The starting design is a 93-residue, three-helix minibinder that lays its second helix against L-2,4-diaminobutyric acid acetyltransferase from Vibrio parahaemolyticus serotype O3:K6. Every structure and binding outcome here is computed, not measured.

Target sequence: MYFKMITSAPWVLYPEIGEDPSKKWIFREPKISDGDGIYSLIADCPPLDMNSSYCNFLQSTHFSKTSILVEHKGDIAGFISGYQKPDEQDVLFIWQVAVSPRFRGNGLAFRMLKELLEREALSEVKSVETTITEDNQASWALFKKLDAMNGNHGQVSTFLDEKAHFKGKHDTEFLYRIPLK

Starting design: VLSPAERRRQRFLARMRRAYRSAHRQLRERFARNGVDDDDNDVDAYMQLDYIAERLMEIADVPVDDDGDEAALERFREATMRAFLERYGLEPP

Predicted starting complex, target first:
């Protein structure tokens, strides 16, 4: 009886690493029909914070020009949400970076970021900014790579302090601002 | 002073942290077969380890019934961790 809940849990259906990902990746702007697919992708990417389904639809409409997804044979394999800061339009803020556990090992996170930053509509962007919790090693590795490719002029500061802002309920968020060449 | 339940949780997390160190290297080596840069293999391996860690914590947080066997739950947690790591082509620590 004490194993009943365990045997019905979703972790028994965890995807396998190295499932045959096609090498044909399609990078594009998200569109309104992608909202539910993005929601499902983020749900499969702990420890990312879940967004409402409505939020993901906004990211696919209002913020589509500053966001990117990658798909493989109709499946959404990755998603980056971003926006230009209202008070600093030459700064692109990156909100979330999600890669499906099924498609990891293909370098999709940085490829999406590179493709996004190469868009002509974003040619006036002079810096990338993001927030990273201290223990999020994947995000540190990703944005340190971007910084290194742009001359290592990035600056890190405390954005949301665990004690001052979260009252111990969320880790400290650090702000990482990376000037682009 | 930790409760018995919290002490069990801390032991499980310590084992997970040992698997994490070994697993990152193993995932990077596995991903290298796809011809991806070492930097991108680092990013992808960290993402996959975060996913694995969160799924293992879900297992660690499963409660024991009132008449449950703590030793049986611990055996189940260990067996599930091994099966999960094996599914991802990883060796336990």
């Amino acid at each position: 009886m004490y194993f009943k809940m365990i045997t019905s849990a979703p972790w028994v259906l965890y995807p396998e690493i190295g499932e045959d990902p096609s090498k044909k990746w399609i990078f594009r702007e998200p569109k309104i029909s992608d909202g539910d697919g993005i929601y499902s992708l983020i749900a499969d990417c702990p420890p990312l914070d879940m967004n409402s389904s409505y939020c993901n639809f906004l990211q696919s409409t209002h913020f589509s020009k500053t966001s990117i997804l990658v798909e493989h044979k109709g499946d959404i394999a990755g998603f980056i949400s971003g926006y230009q800061k209202p008070d600093e339009q030459d700064v692109l803020f990156i909100w979330q970076v999600a890669v499906s556990p099924r498609f990891r090992g293909n370098g999709l996170a940085f490829r999406m970021l590179k493709e996004l930053l190469e868009r002509e509509a974003l040619s006036e962007v002079k810096s990338v900014e993001t927030t990273i919790t201290e223990d999020n090693q994947a995000s540190w590795a990703l944005f340190k790579k971007l910084d290194a490719m742009n001359g290592n002029h990035g600056q890190v500061s405390t954005f949301l302090d665990e004690k001052a802002h979260f009252k111990g309920k969320h880790d400290t968020e650090f702000l990482y601002r990376i000037p682009l060449k | 002073v930790l409760s018995p339940a919290e002490r069990r949780r801390q032991r499980f997390l310590a084992r997970m942290r040992r698997a994490y160190r070994s697993a990152h290297r193993q995932l990077r080596e596995r991903f290298a077969r796809n011809g991806v840069d070492d930097d991108d293999n680092d990013v992808d391996a960290y993402m996959q380890l975060d996913y694995i860690a969160e799924r293992l914590m879900e297992i660690a947080d499963v409660p024991v019934d009132d008449d449950g066997d703590e030793a049986a739950l611990e055996r189940f947690r260990e067996a599930t961790m091994r099966a999960f790591l094996e599914r991802y082509g990883l060796e336990p620590p």

On helix 2, binder D44 hydrogen-bonds to the backbone of target G105, N106 and G107, while M47 rests against target V99 and R104. In the preceding loop, D37 and D40 form salt bridges with target K145. Each mutant below alters the parent, the best binder so far.

R30→L with D40→G is predicted to diminish binding sharply. R30 lay against target I17, and D40 paired with target K145. Glycine removes that charge and may loosen the loop, but the mutant has no reliable placement to confirm this.

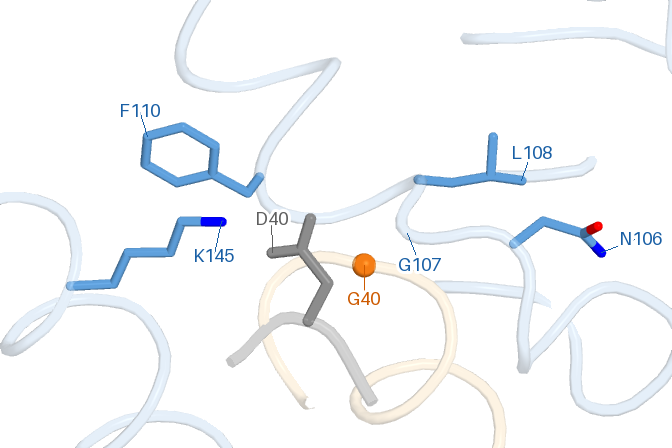
D40→G near target G107 and K145, with the old side chain gray, the new one orange and target residues blue. These views use one predicted model apiece and draw its polar contacts as dashes; a bond that most other predictions lack is treated as absent in the text.

The mutant M47→E, Y51→R, R87→K scores far below the parent and cannot be placed confidently. M47 met target V99, and Y51 met target P46 and P101, so charges may suit these nonpolar surfaces poorly. R87 had bonded to the backbone of target Y14.

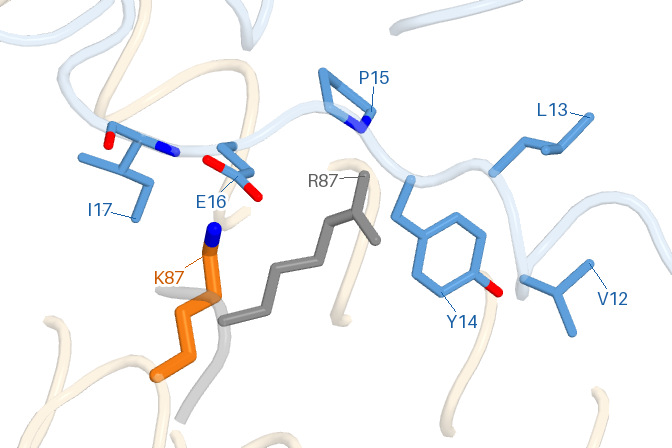
R87→K beside target Y14, P15 and E16.

With D40→S and E58→F, predicted affinity falls steeply, leaving the pose uncertain. E58 had no steady partner, and serine cannot reproduce the salt bridge to target K145. That loss is a plausible cause, though it is not isolated.

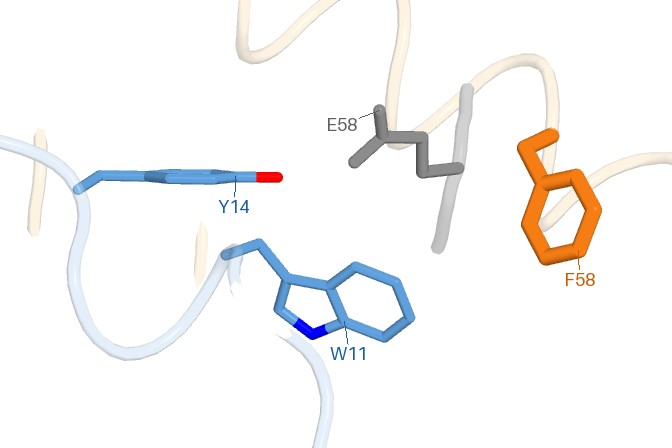
E58→F with target W11 and Y14.

D38→E with Y46→F is predicted to boost binding, and both are kept. D38 had no lasting contact, whereas the longer glutamate reaches from the loop to pair with target K114 and touch F110 and M149. On helix 2, F46 meets target Q137, A138 and A141 as tyrosine did, suggesting that the hydroxyl is dispensable. The pose also shifts, moving binder F31 from target R104 and G105 to A141 and K144.

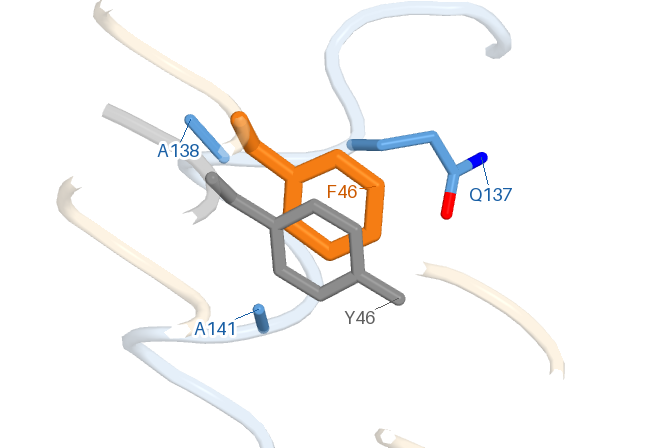
Y46→F beside target Q137, A138 and A141.

Predicted binding is much weaker with F31→D, F46→L, E54→Y and L73→Y. In an altered pose, D31 gives up the ring's contacts with target A141, K144 and K145, L46 misses target A141, and Y73 leaves target F3. This lost packing probably outweighs the contact Y54 adds with target P47.

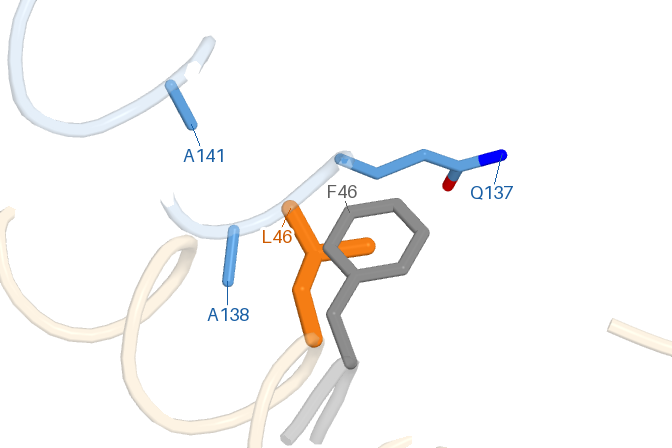
F46→L beside target Q137, A138 and A141.

Combining G35→I, N41→V and D65→L lowers predicted affinity. Loop residue I35 gains packing against target K144, K145 and A148, while position 65 stays unengaged. V41 cannot make asparagine's hydrogen bond to the backbone of target G105, and helix 3 loses contacts as the binder shifts. Either loss could offset the gain.

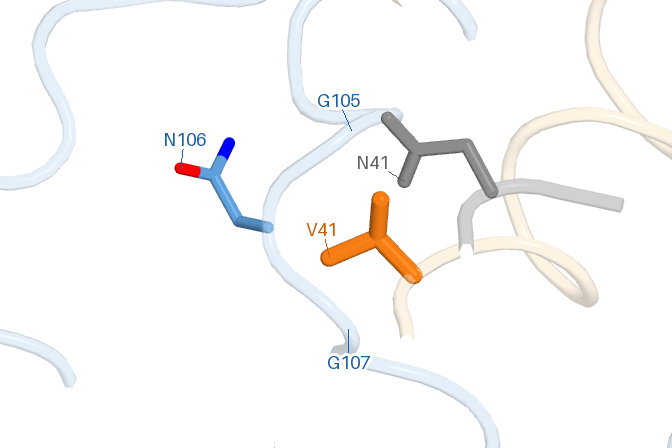
N41→V near target G105, N106 and G107.

The mutant E54→Y, V64→P, F76→E, R87→K scores above the parent and replaces it. E54 touched only target P46, but Y54 covers P47 too, and aromatic rings generally stack well on prolines. The other three new residues make no steady contact, with E76 surrendering target T7 and W11. Binder M16 and L56 now meet that tryptophan, so the benefit may be partly indirect.

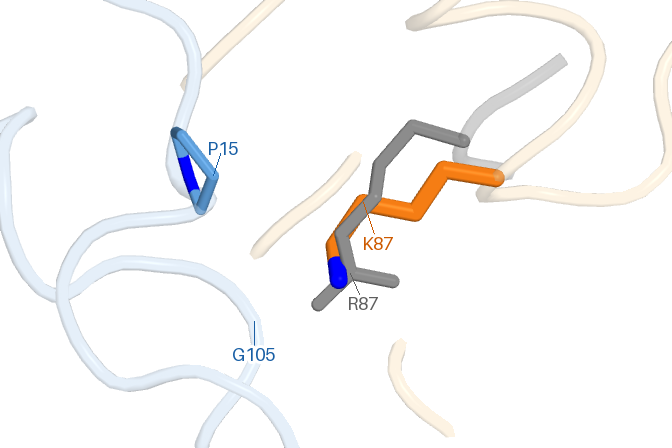
R87→K near target P15 and G105.

Predicted affinity drops greatly with D39→L, I52→L, E58→S and Y88→K, and no dependable pose emerges. Of the replaced residues, only I52 had a firm contact, with target W11. The contacts do not readily explain so large a fall.

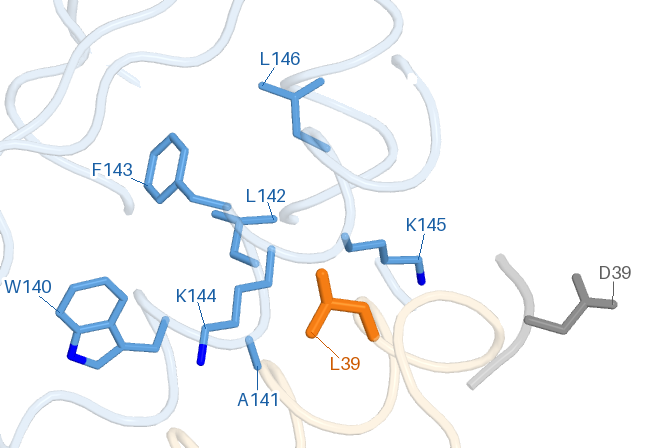
D39→L near target A141, K144 and K145.

M47→D, Y54→K, E58→A and I59→R together make predicted binding far weaker. The pose is unresolved, but charges replace the side chains that covered target V99, P46 and P47, probably a poor exchange. Binder E58 and I59 had only grazed the target.

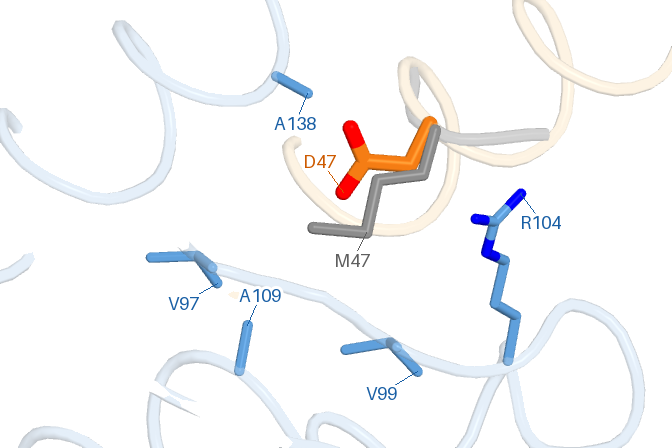
M47→D among target V99, R104 and A138.

With F12→Y, G35→I and Q48→D, predicted affinity rises, and all three carry forward. Q48 merely lay against target R104, whereas D48 forms a salt bridge with it and touches target L13. Where glycine had no steady contact, I35 meets target K144, K145 and A148 and adds a backbone hydrogen bond. Y12 only brushes target W11. Since I35 also appeared in a lower-scoring mutant, its packing alone does not guarantee a gain.

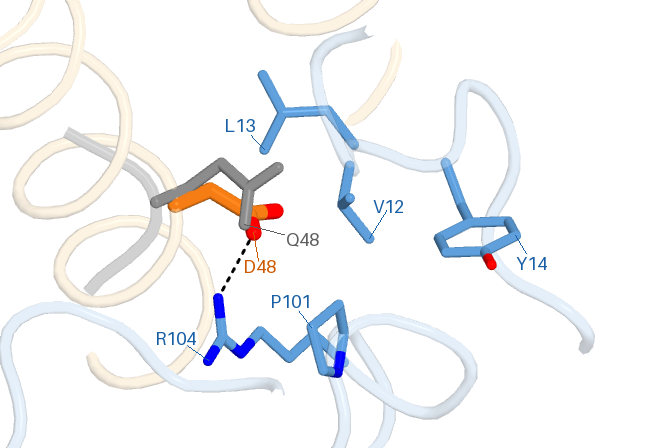
Q48→D near target L13, P101 and R104.

The combination N41→D, Y54→E, K87→H scores far below this parent. D41 still touches target G105 in a shifted pose, but E54 scarcely reaches the two target prolines. On helix 3, H87 lacks the hydrogen bonds that lysine makes in the parent to the backbone of target Y14 and R104, perhaps because histidine is shorter.

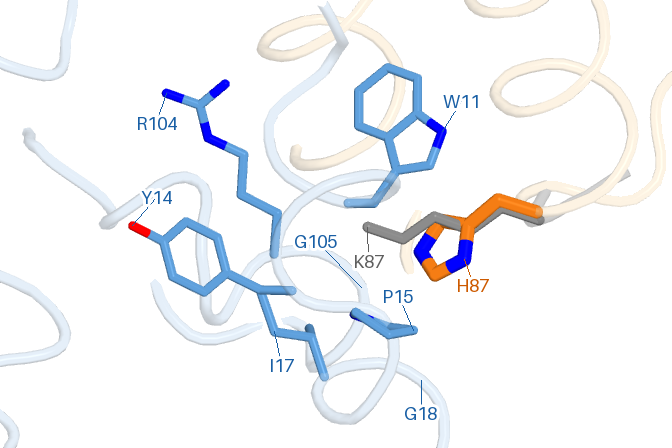
K87→H near target Y14, P15 and R104.

I35→G, V36→G and Y54→E are predicted to diminish binding greatly. The glycines strip away most of the loop's packing on target K144, K145, A148 and M149, and probably make it more flexible. E54 retains target P46 but loses P47.

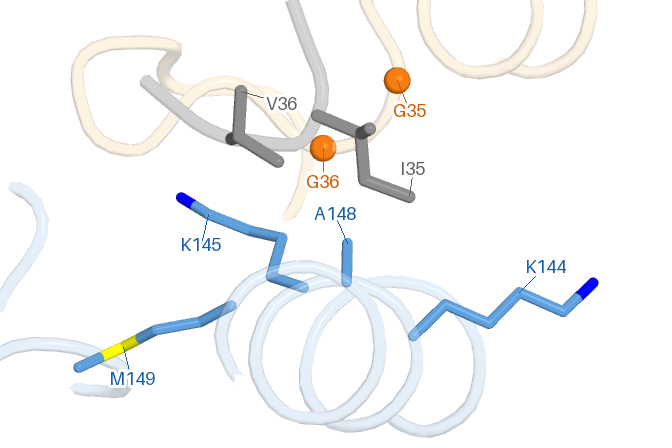
I35→G and V36→G beside target K144, K145, A148 and M149.

For E38→D, I52→A, R77→F and K87→G, predicted affinity falls a long way. D38 keeps the salt bridge to target K114 but loses F110 and M149, suggesting that length matters as well as charge. A52 is too small to cover target W11 and L13, while F77 and G87 forfeit hydrogen bonds to the target backbone. Any of these could contribute.

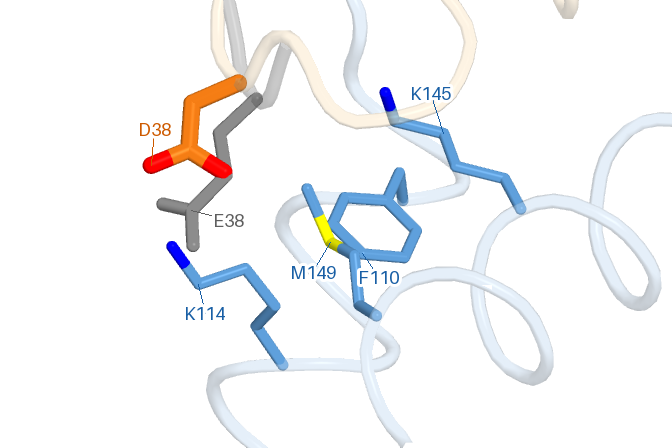
E38→D near target F110, K114 and M149.

F46→K with P63→W leaves predicted binding much weaker. The binder shifts, and K46 keeps target Q137 but loses A138 and A141, whose methyl groups probably suit a ring better than a charge. Despite its bulk, W63 loses proline's contact with target F3.

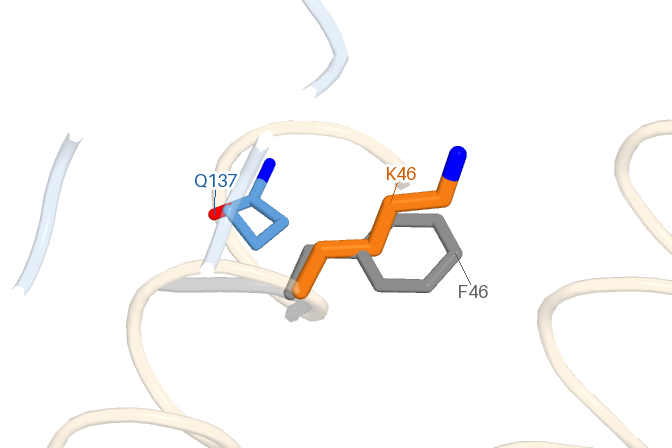
F46→K beside target Q137.

The mutant D44→Y, D48→I, P63→I, L73→F scores far below the parent and finds no convincing placement. Tyrosine is unlikely to reproduce the hydrogen bonds from D44 to the target's G105–G107 backbone, and I48 cannot pair with target R104. P63 and L73 had touched target F3 and S8, so those mutations may also count.

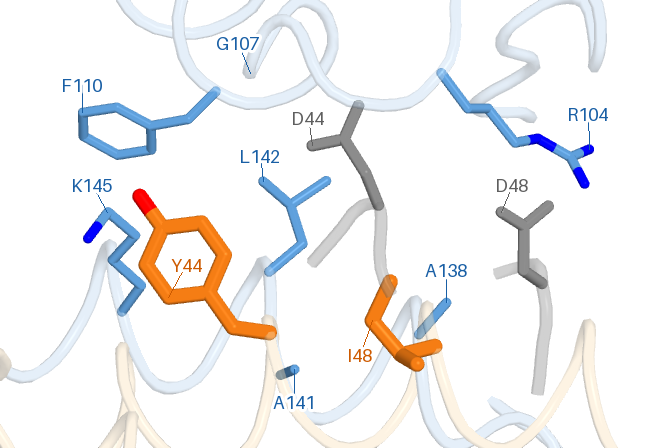
D44→Y and D48→I near target R104, G107 and L142.

The best design carries F12→Y, G35→I, D38→E, Y46→F, Q48→D, E54→Y, V64→P, F76→E and R87→K, and its predicted binding is far stronger than that of the starting design.

Final design: VLSPAERRRQRYLARMRRAYRSAHRQLRERFARNIVDEDDNDVDAFMDLDYIAYRLMEIADVPPDDDGDEAALEREREATMRAFLEKYGLEPP

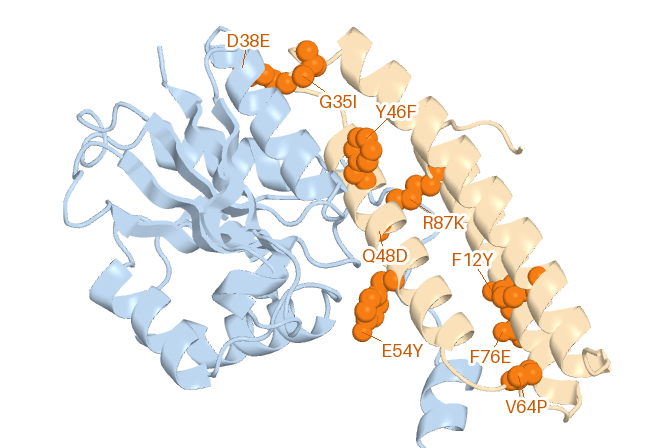
The final complex, with the target pale blue, the binder pale orange and side chains that differ from the start as orange spheres.

The predictions favor a central binder helix that combines acids with nonpolar packing. D44 engages the backbone of the target's G105–G107 loop, and D48 pairs with target R104. F46 covers target A138 and A141, M47 meets target V99, Y54 lies on target P46 and P47, and Y51 and I52 gather around target W11 and L13.

In the preceding loop, they favor aliphatic residues at 35 and 36, a glutamate at 38 that reaches target F110, K114 and M149, and an acid at 40 facing target K145. On helix 3, long basic side chains at 77 and 87 accompany hydrogen bonds to the target backbone.

They disfavor charges at binder positions 31, 46, 47, 51 and 54, glycines in the contacting loop, and hydrophobic replacements for D44 and D48. Because every mutant combines several mutations, each preference for a single position remains an inference.